# Designing an antibody Fv against an Adineta steineri C2 domain-containing protein

The target is a C2 domain-containing protein from Adineta steineri: MPTGTLEVIIAEGRRLKDKDTVGQSDPYVEIYLHHKYKQRTTTIQNTNDPVWNERFTFNLHPKDDTIHFDVYDSDVGGKDAIGNGKVKLKHVFDDGKFDDWVKLPAHLGLSNHGDIHVIMTFTPS

The starting Fv, numbered sequentially along each chain, is: VH: QVQLVQSGAEVKKPGSSVKVSCKASGGTSIYFSDSWVRQAPGQGLEYLGWIVAVFDTTKYNEKFKGRVTITADKSTSTAYMELSSLRSEDTAVYYCAREERDRDSGGILAYWGQGTMVTVSS VL: DVVMTQSPLSLPVTLGQPASISCRSSQSLLDDEDTQLLYWFQQRPGQSPRRLIYKASNRASGVPDRFSGSGSGTDFTLKISRVEAEDVGVYYCMQSIKGPSTFGQGTKLEIK

Here is the predicted structure of the unmutated complex.
């Protein structure tokens, strides 16, 4: 696996809703390569279609092959995720960028939990 | 709808440089990504490189051996492509294309400029 | 670089008849997320290219439903179910699996 810098923008979400809840969420996204070292967006109140446009930087190590995006509703006392997305980084290394919607599956394919728009670039060191 | 307007046609001598601009109408977003593609007369499409403006991150087709430079002015939503050490085979129409930030697009090469003819002649 | 090979390079078609264009890549265009990173563009005479199909099978906004894309791995097809006069032009496939993105040679569609 190559080493270098991964730049990430969490641009927006859409249809970010747990199917067991009614109304609007207060969503935020946790972003990490490893679960111990997470970064997060701000919380956008009262929307299932938030716009964040927030930037994050990660240093890639040889074993890093997947980036994770856990979406939460901060209105809830516990930390139950709205959905969990991930992107395998091989394509980002091979092409140099990623600009797509990341699905947030509910375990069995296409999720009712929505998706998030993520932009990434990789700069080798 | 994004409309991309490119700078006008240019006639250049071998060994000189050309800089083509690409400006989006109706928007000032700093979150844009542009690609540059050229087409020699009667020929197919050839990819030059891209920029992600917010990161100021570029990647170039190595075929051009460092002759291509892509930059962006985020405040005006404008990208630039400069090709140096021009040769007669660089005569082509140069296109910019911009990523779509809409929910369904799949992103790349969604919107195209009108093209800029660059003629390299002695 | 990933080589993209189109066939045929010249495609005369009678109005109202179907047309089919083949694109073959030198390596699989399937990414780690099971997405086929293959795109189709149309260039009408004197115009800029226009994206028709993204990710092998998805029509871009405003593209008529007579256009369809299919295929996987290294073999892809663009079909026009009933050719209309406005479909005259050159069609290009493109890969984005590995930088730099590369195009096929183009297929010139003409009305005979």

Structures and outcomes alike are computed here, so each verdict comes from a predicted interface and not from an experiment.

## CDR-H2, CDR-H3 and the target's strands

Is predicted binding better after H:F55→K, or not? No, it is far worse. H:F55 sits in CDR-H2 and lies against E7, V8, I9, R55, I119 and T121 (H: and L: mark the antibody's heavy and light chains, and unprefixed residues are the target's). With lysine, the complex cannot be modelled reliably. A flexible, charged chain probably cannot replace a flat, nonpolar ring on this patch. The starting design remains the template, the best design so far on which each candidate is built.

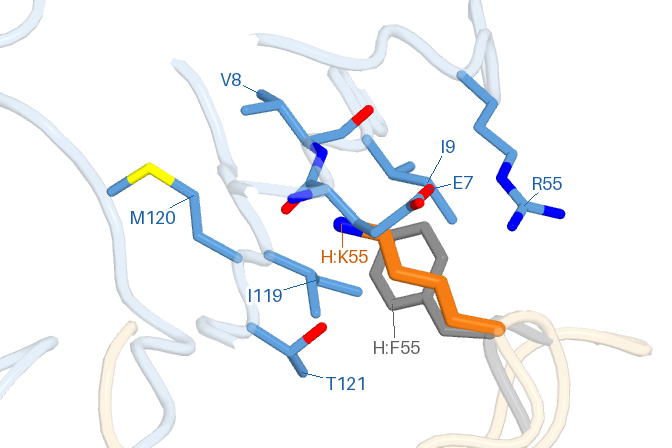
H:F55→K is overlaid on the template's pose near E7, V8, I9, R55, I119 and T121, with the old side chain gray, the new one orange and target residues blue. Throughout, dashed lines are the polar contacts of just the one model drawn; the text goes by what most predictions agree on, which may be fewer bonds.

What is the expected outcome of H:R103→F? Probably diminished binding. This CDR-H3 arginine rests on W101, although it also lies near the positive R14 and R15. Phenylalanine would remove that repulsion, yet the candidate has no dependable pose, so the contacts leave the loss unexplained.

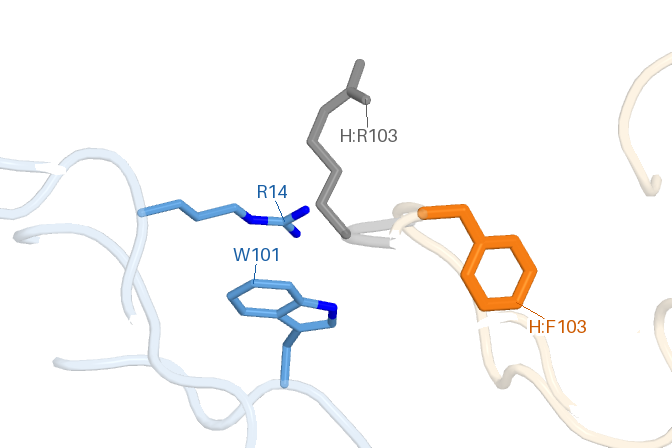
H:R103→F is shown beside target R14 and W101.

True or false: is H:R103→Q/L:D32→K predicted to outperform the template? False, it should fall far short. Glutamine replaces the arginine on W101, while lysine reverses the charge of a CDR-L1 residue that touches K88 and K90. No trustworthy pose emerges. Repulsion among the lysines is a plausible cause, but neither mutation is tested alone.

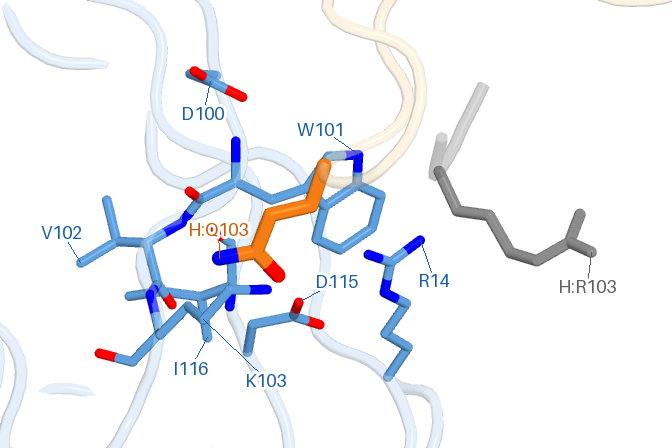
H:R103→Q is overlaid on the template's pose near target R14, D100, W101, K103 and D115.

Does H:E99→D/L:S101→M weaken or strengthen the modelled association? It weakens it greatly. In the template, H:E99 of CDR-H3 forms a salt bridge with K97 near the target's own D99, and L:S101 of CDR-L3 grazes D95. The candidate's placement is uncertain. The shorter aspartate may reach K97 poorly, or methionine may crowd the helix around D95.

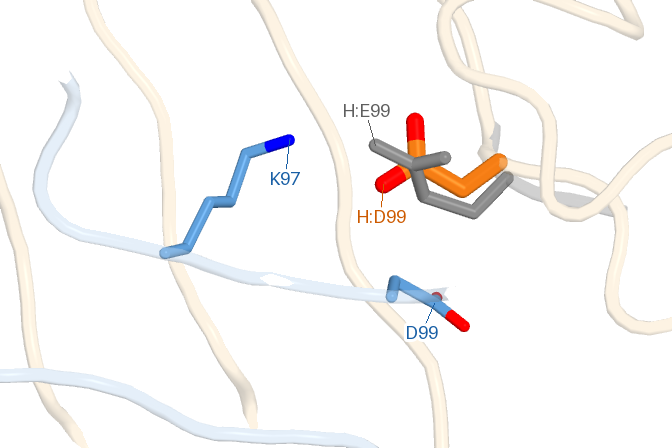
H:E99→D is overlaid on the template's pose beside target K97 and D99.

## The light chain and the helix around target H91

How would you rate L:D31→L as a change to binding? Highly beneficial, the prediction says. The CDR-L1 aspartate hardly reaches H91, whereas leucine settles against it. L:I97 also gains a backbone hydrogen bond to H91, while L:D32 lets go of K88 and K90 and L:E33 loses its bond to the K88 backbone. Covering the histidine ring with a nonpolar side chain seems to be worth more than those lost contacts. This candidate becomes the template.

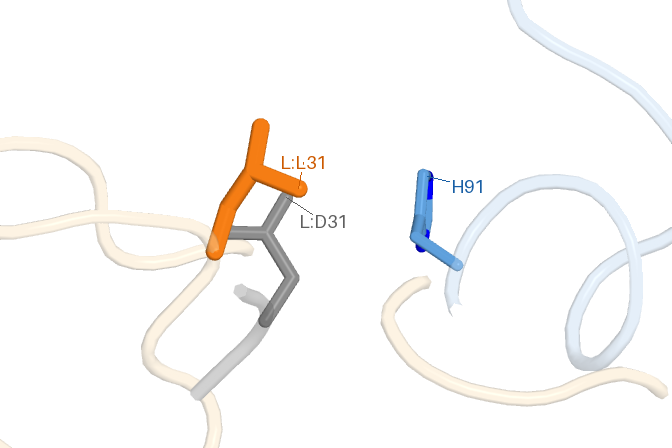
L:D31→L is shown beside target H91.

How would L:G99→K change engagement with the target? It is predicted to weaken it severely. The backbone of this CDR-L3 glycine hydrogen-bonds to D95 and to the backbone of D94. With lysine there is no reliable pose, despite those acidic neighbours. Such a close approach probably depends on glycine's small size or its unusual backbone freedom.

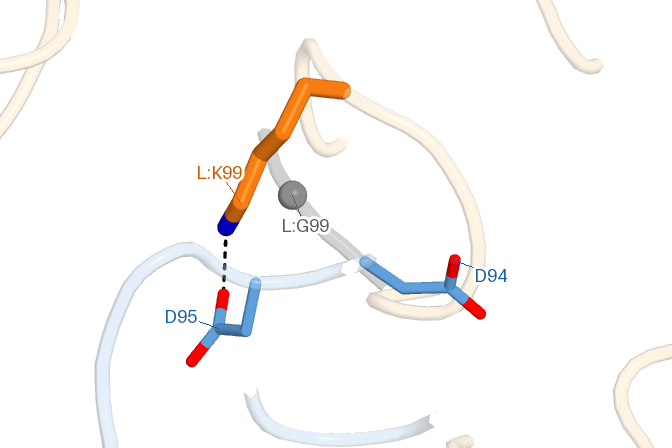
L:G99→K is shown with target D94 and D95.

Is modelled binding better after L:S96→T, or not? Not better, just about unchanged. Serine and threonine both skim H91 and D95 from CDR-L3, so the extra methyl group appears to have little to do. A salt bridge forms elsewhere, between H:R101 and D99, without lifting the result, and serine stays.

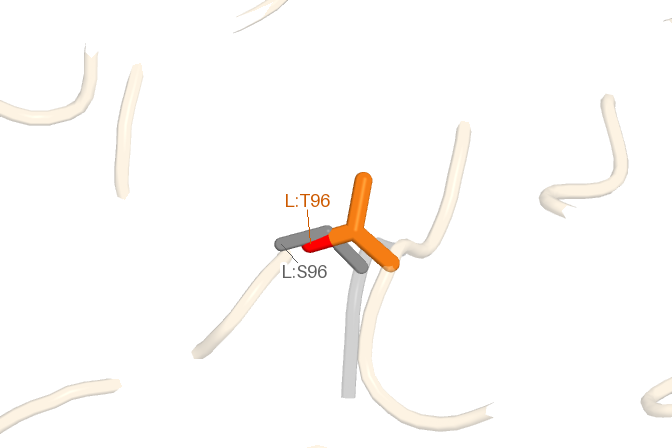
L:S96→T is shown with no target residue near enough to draw.

What should we expect from L:I97→H? Probably unchanged binding. Both residues hydrogen-bond to H91 through the CDR-L3 backbone, which may be why the side chain matters little. H:K59 picks up a bond to the D94 backbone, but the template is kept.

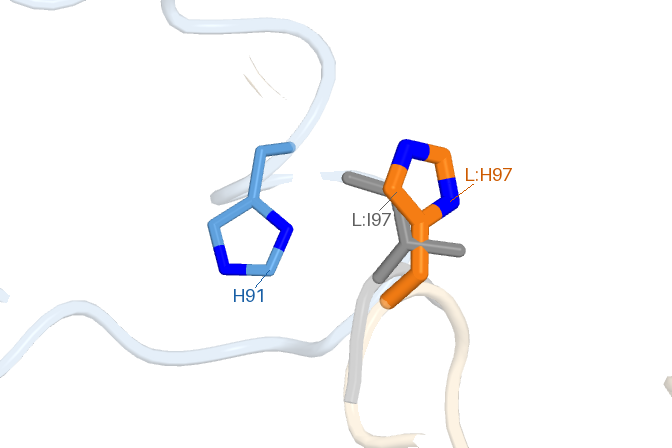
L:I97→H is shown next to target H91.

## CDR-H3 around target W101 and H117

True or false: would H:R101→D/L:S96→R beat the template in predicted binding? False, it would underperform. H:R101 lies against H117, and aspartate trades that contact for a place near the negative E12. The new L:R96 touches D95 and makes a backbone hydrogen bond to H91, but it approaches the positive K97, and L:I97 loses its own bond to H91. Each mutation brings like charges together, so either could be responsible.

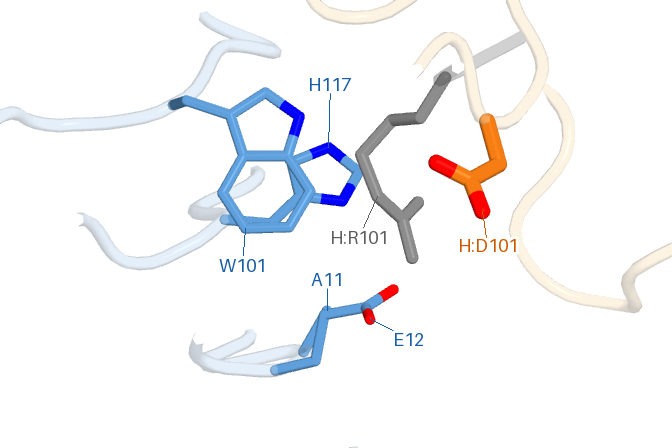
H:R101→D is shown among target A11, E12, W101 and H117.

Does H:R101→H weaken or strengthen the computed association? It does neither. Histidine keeps the packing against H117 and adds a hydrogen bond to it. Elsewhere, H:Y31 gains a bond to the N53 backbone while L:I97 loses its bond to H91. Preserving contact with H117 may be enough for a tie, and arginine is retained.

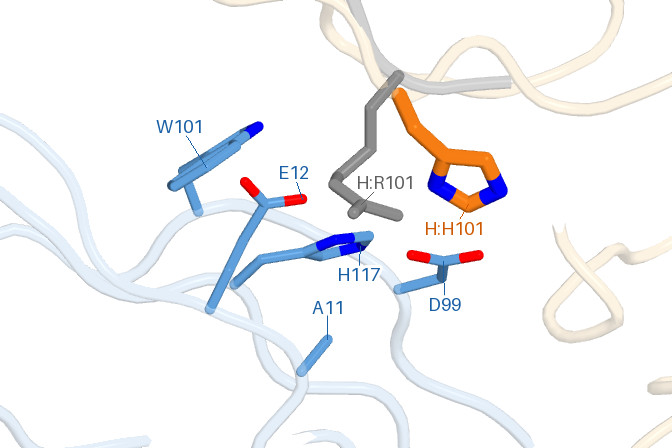
H:R101→H is shown among target A11, E12, D99, W101 and H117.

How does H:G106→V rate for predicted binding? Neutral, most likely. The glycine only brushes D99, while valine reaches D100 and W101, and H:R101 gains a salt bridge to D99. This part of CDR-H3 evidently has room for a side chain, but added contacts need not mean a better design. The mutation is not carried forward.

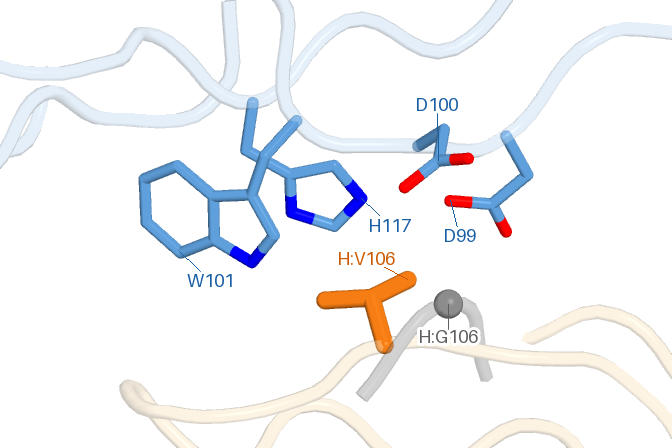
H:G106→V is shown with target D99, D100, W101 and H117.

## CDR-H1, CDR-H2 and the target's sheet

How would H:T57→N/L:T35→Q alter engagement? It weakens it in the prediction. H:T57 in CDR-H2 touches and hydrogen-bonds to T121, and asparagine does the same while adding a bond to T123. In CDR-L1, L:T35 has no steady partner and glutamine just reaches D100.

Around them, H:Y31 gains I119, L:D32 regains K88, H:W50 loses T121, and the backbone bond to H91 passes from L:I97 to L:S96. These mixed shifts offer no clear reason for the decline.

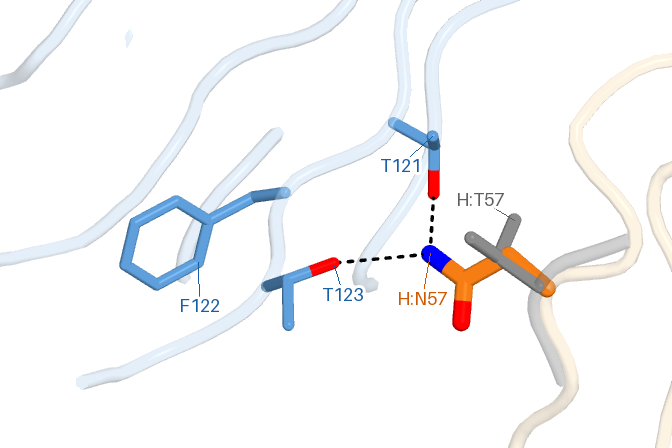
H:T57→N is shown beside target T121, F122 and T123.

Is computed binding better after H:S33→I/H:D102→R, or not? Better, yes. In CDR-H1, serine scarcely meets D99, whereas isoleucine presses against both K97 and D99. In CDR-H3, the aspartate grazes R14 and W101, and arginine grazes only W101.

H:Y31 gains contacts with A11 and I119 and a hydrogen bond to N53, though H:W50 and H:V52 lose T121 and H:E99 loses its salt bridge to K97. Fuller packing by CDR-H1 is a reasonable explanation, but the two mutations cannot be credited separately. Both enter the template.

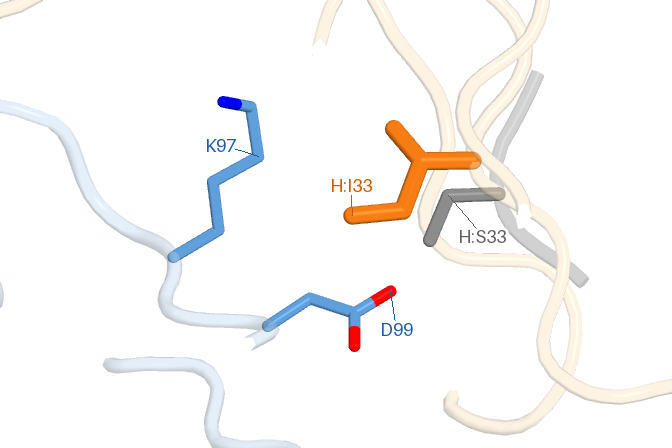
H:S33→I is shown with target K97 and D99.

What is the expected result of H:F55→Y? Probably much diminished binding. Tyrosine keeps contact with E7, I9, R55 and T121 and hydrogen-bonds to the V8 backbone, but it gives up phenylalanine's packing against V8, I119 and M120. Although H:V52 regains T121, H:T57 loses its bond there, H:Y31 loses A11 and H:R101 loses W101. Accommodating the hydroxyl seems to pull the ring out of a snug nonpolar seat.

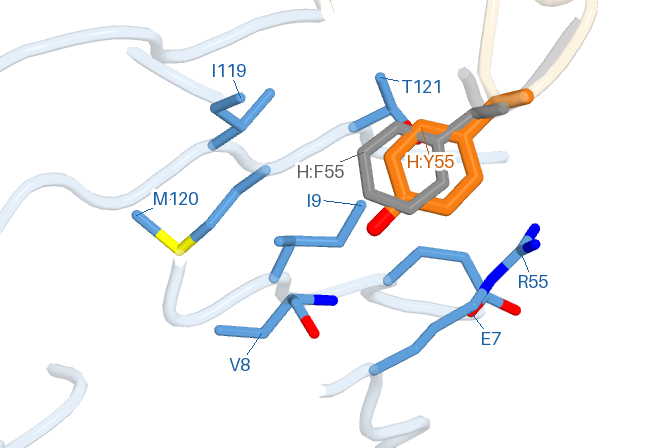
H:F55→Y is shown among target E7, V8, I9, R55, I119, M120 and T121.

## CDR-L3 and the heavy-chain loops

True or false: should L:I97→L bind better than the template? False, the two are predicted to tie. The backbone bond to H91 survives, as it does with histidine, again suggesting a tolerant position. H:R101 loses its packing against W101 at no evident cost, and isoleucine stays.

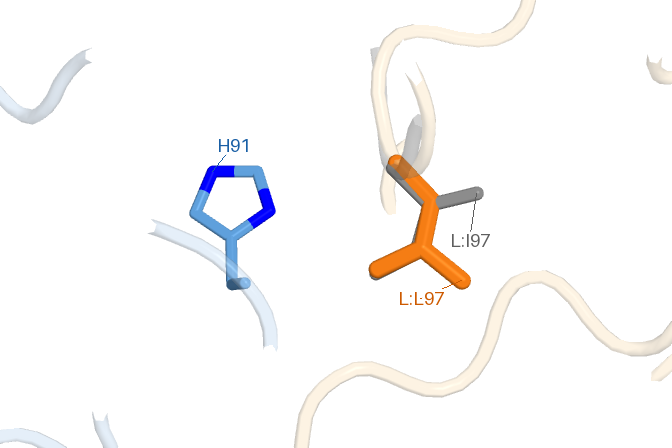
L:I97→L is shown beside target H91.

Does H:E99→R/L:K98→R weaken or strengthen the predicted association? It weakens it. H:R99 turns a repulsion with target D99 into a salt bridge. L:R98 keeps the lysine's contact with D94 and adds a salt bridge there, but comes near the positive K90. Meanwhile, H:Y31 loses A11 and its bond to N53, and H:R101 loses a bond to the D99 backbone. These costs may outweigh the new charge pairs.

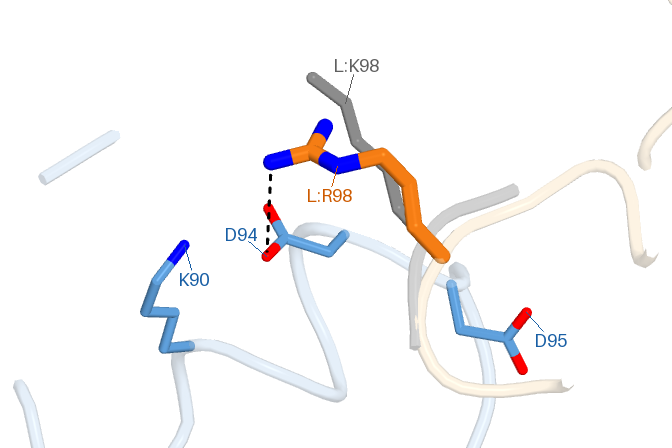
L:K98→R is shown with target K90, D94 and D95.

How would H:S29→Y change engagement with the target? It is expected to strengthen it. This CDR-H1 serine has no lasting target contact, and tyrosine makes only a glancing one with H117. So light a touch hardly explains the gain, although the larger side chain might help shape the loop. The mutation is kept.

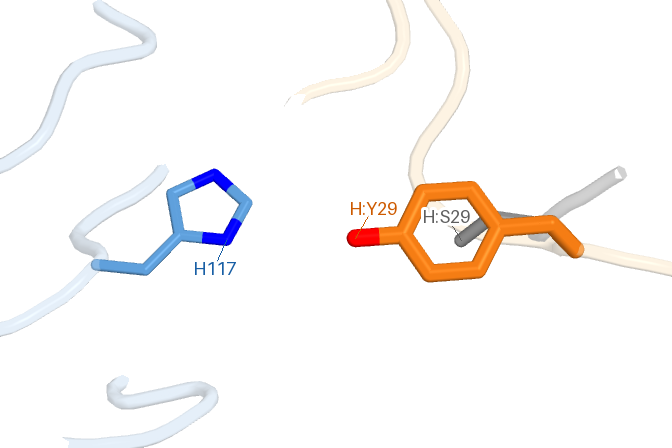
H:S29→Y is shown near target H117.

## The whole interface

The best design overall carries H:S29→Y/H:S33→I/H:D102→R/L:D31→L. Its interface is modelled with confidence, and it is predicted to bind far better than the starting Fv.

Its sequence is: VH: QVQLVQSGAEVKKPGSSVKVSCKASGGTYIYFIDSWVRQAPGQGLEYLGWIVAVFDTTKYNEKFKGRVTITADKSTSTAYMELSSLRSEDTAVYYCAREERRRDSGGILAYWGQGTMVTVSS VL: DVVMTQSPLSLPVTLGQPASISCRSSQSLLLDEDTQLLYWFQQRPGQSPRRLIYKASNRASGVPDRFSGSGSGTDFTLKISRVEAEDVGVYYCMQSIKGPSTFGQGTKLEIK

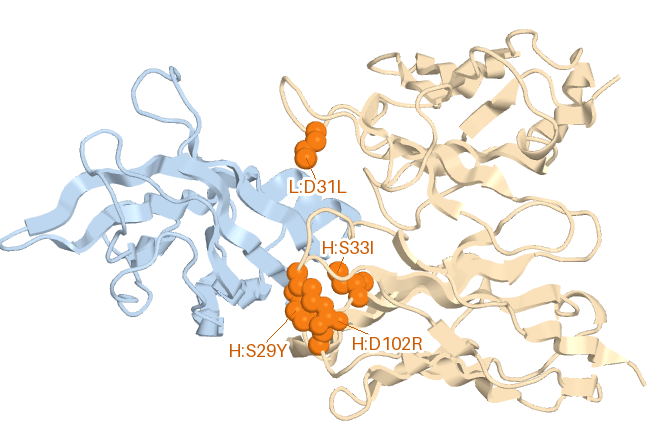
The final complex is shown with the target pale blue, the binder pale orange and the side chains that differ from the start as orange spheres.

On the target's strands, the predictions favor close nonpolar and aromatic packing. That means phenylalanine at H:55 over V8, I9, I119 and M120, supported by H:Y31 against I9, A11, N53 and I119, and by H:T57 hydrogen-bonded to T121. H:W50, H:V52 and H:I33 gather around K97, with the isoleucine favored as a pair with H:R102. Tyrosine is preferred to serine at H:29, on the rim.

At the helix, they favor leucine at L:31 against H91 and glycine at L:99, whose backbone bonds to D94 and D95. Position H:101 suits arginine or histidine in contact with H117. In the final model, H:R101 and L:K55 form salt bridges with D100, and H:D104 forms one with R14. There is some freedom at L:97 and H:106, and L:96 accepts threonine.

The predictions argue against lysine or even tyrosine at H:55, lysine at L:99 and phenylalanine at H:103. Less certainly, because the mutations come in pairs, they discourage replacing H:E99 or placing like charges beside E12, K88, K90 or K97. They give little reason to chase an extra hydrogen bond or salt bridge at the expense of packing that is already in place.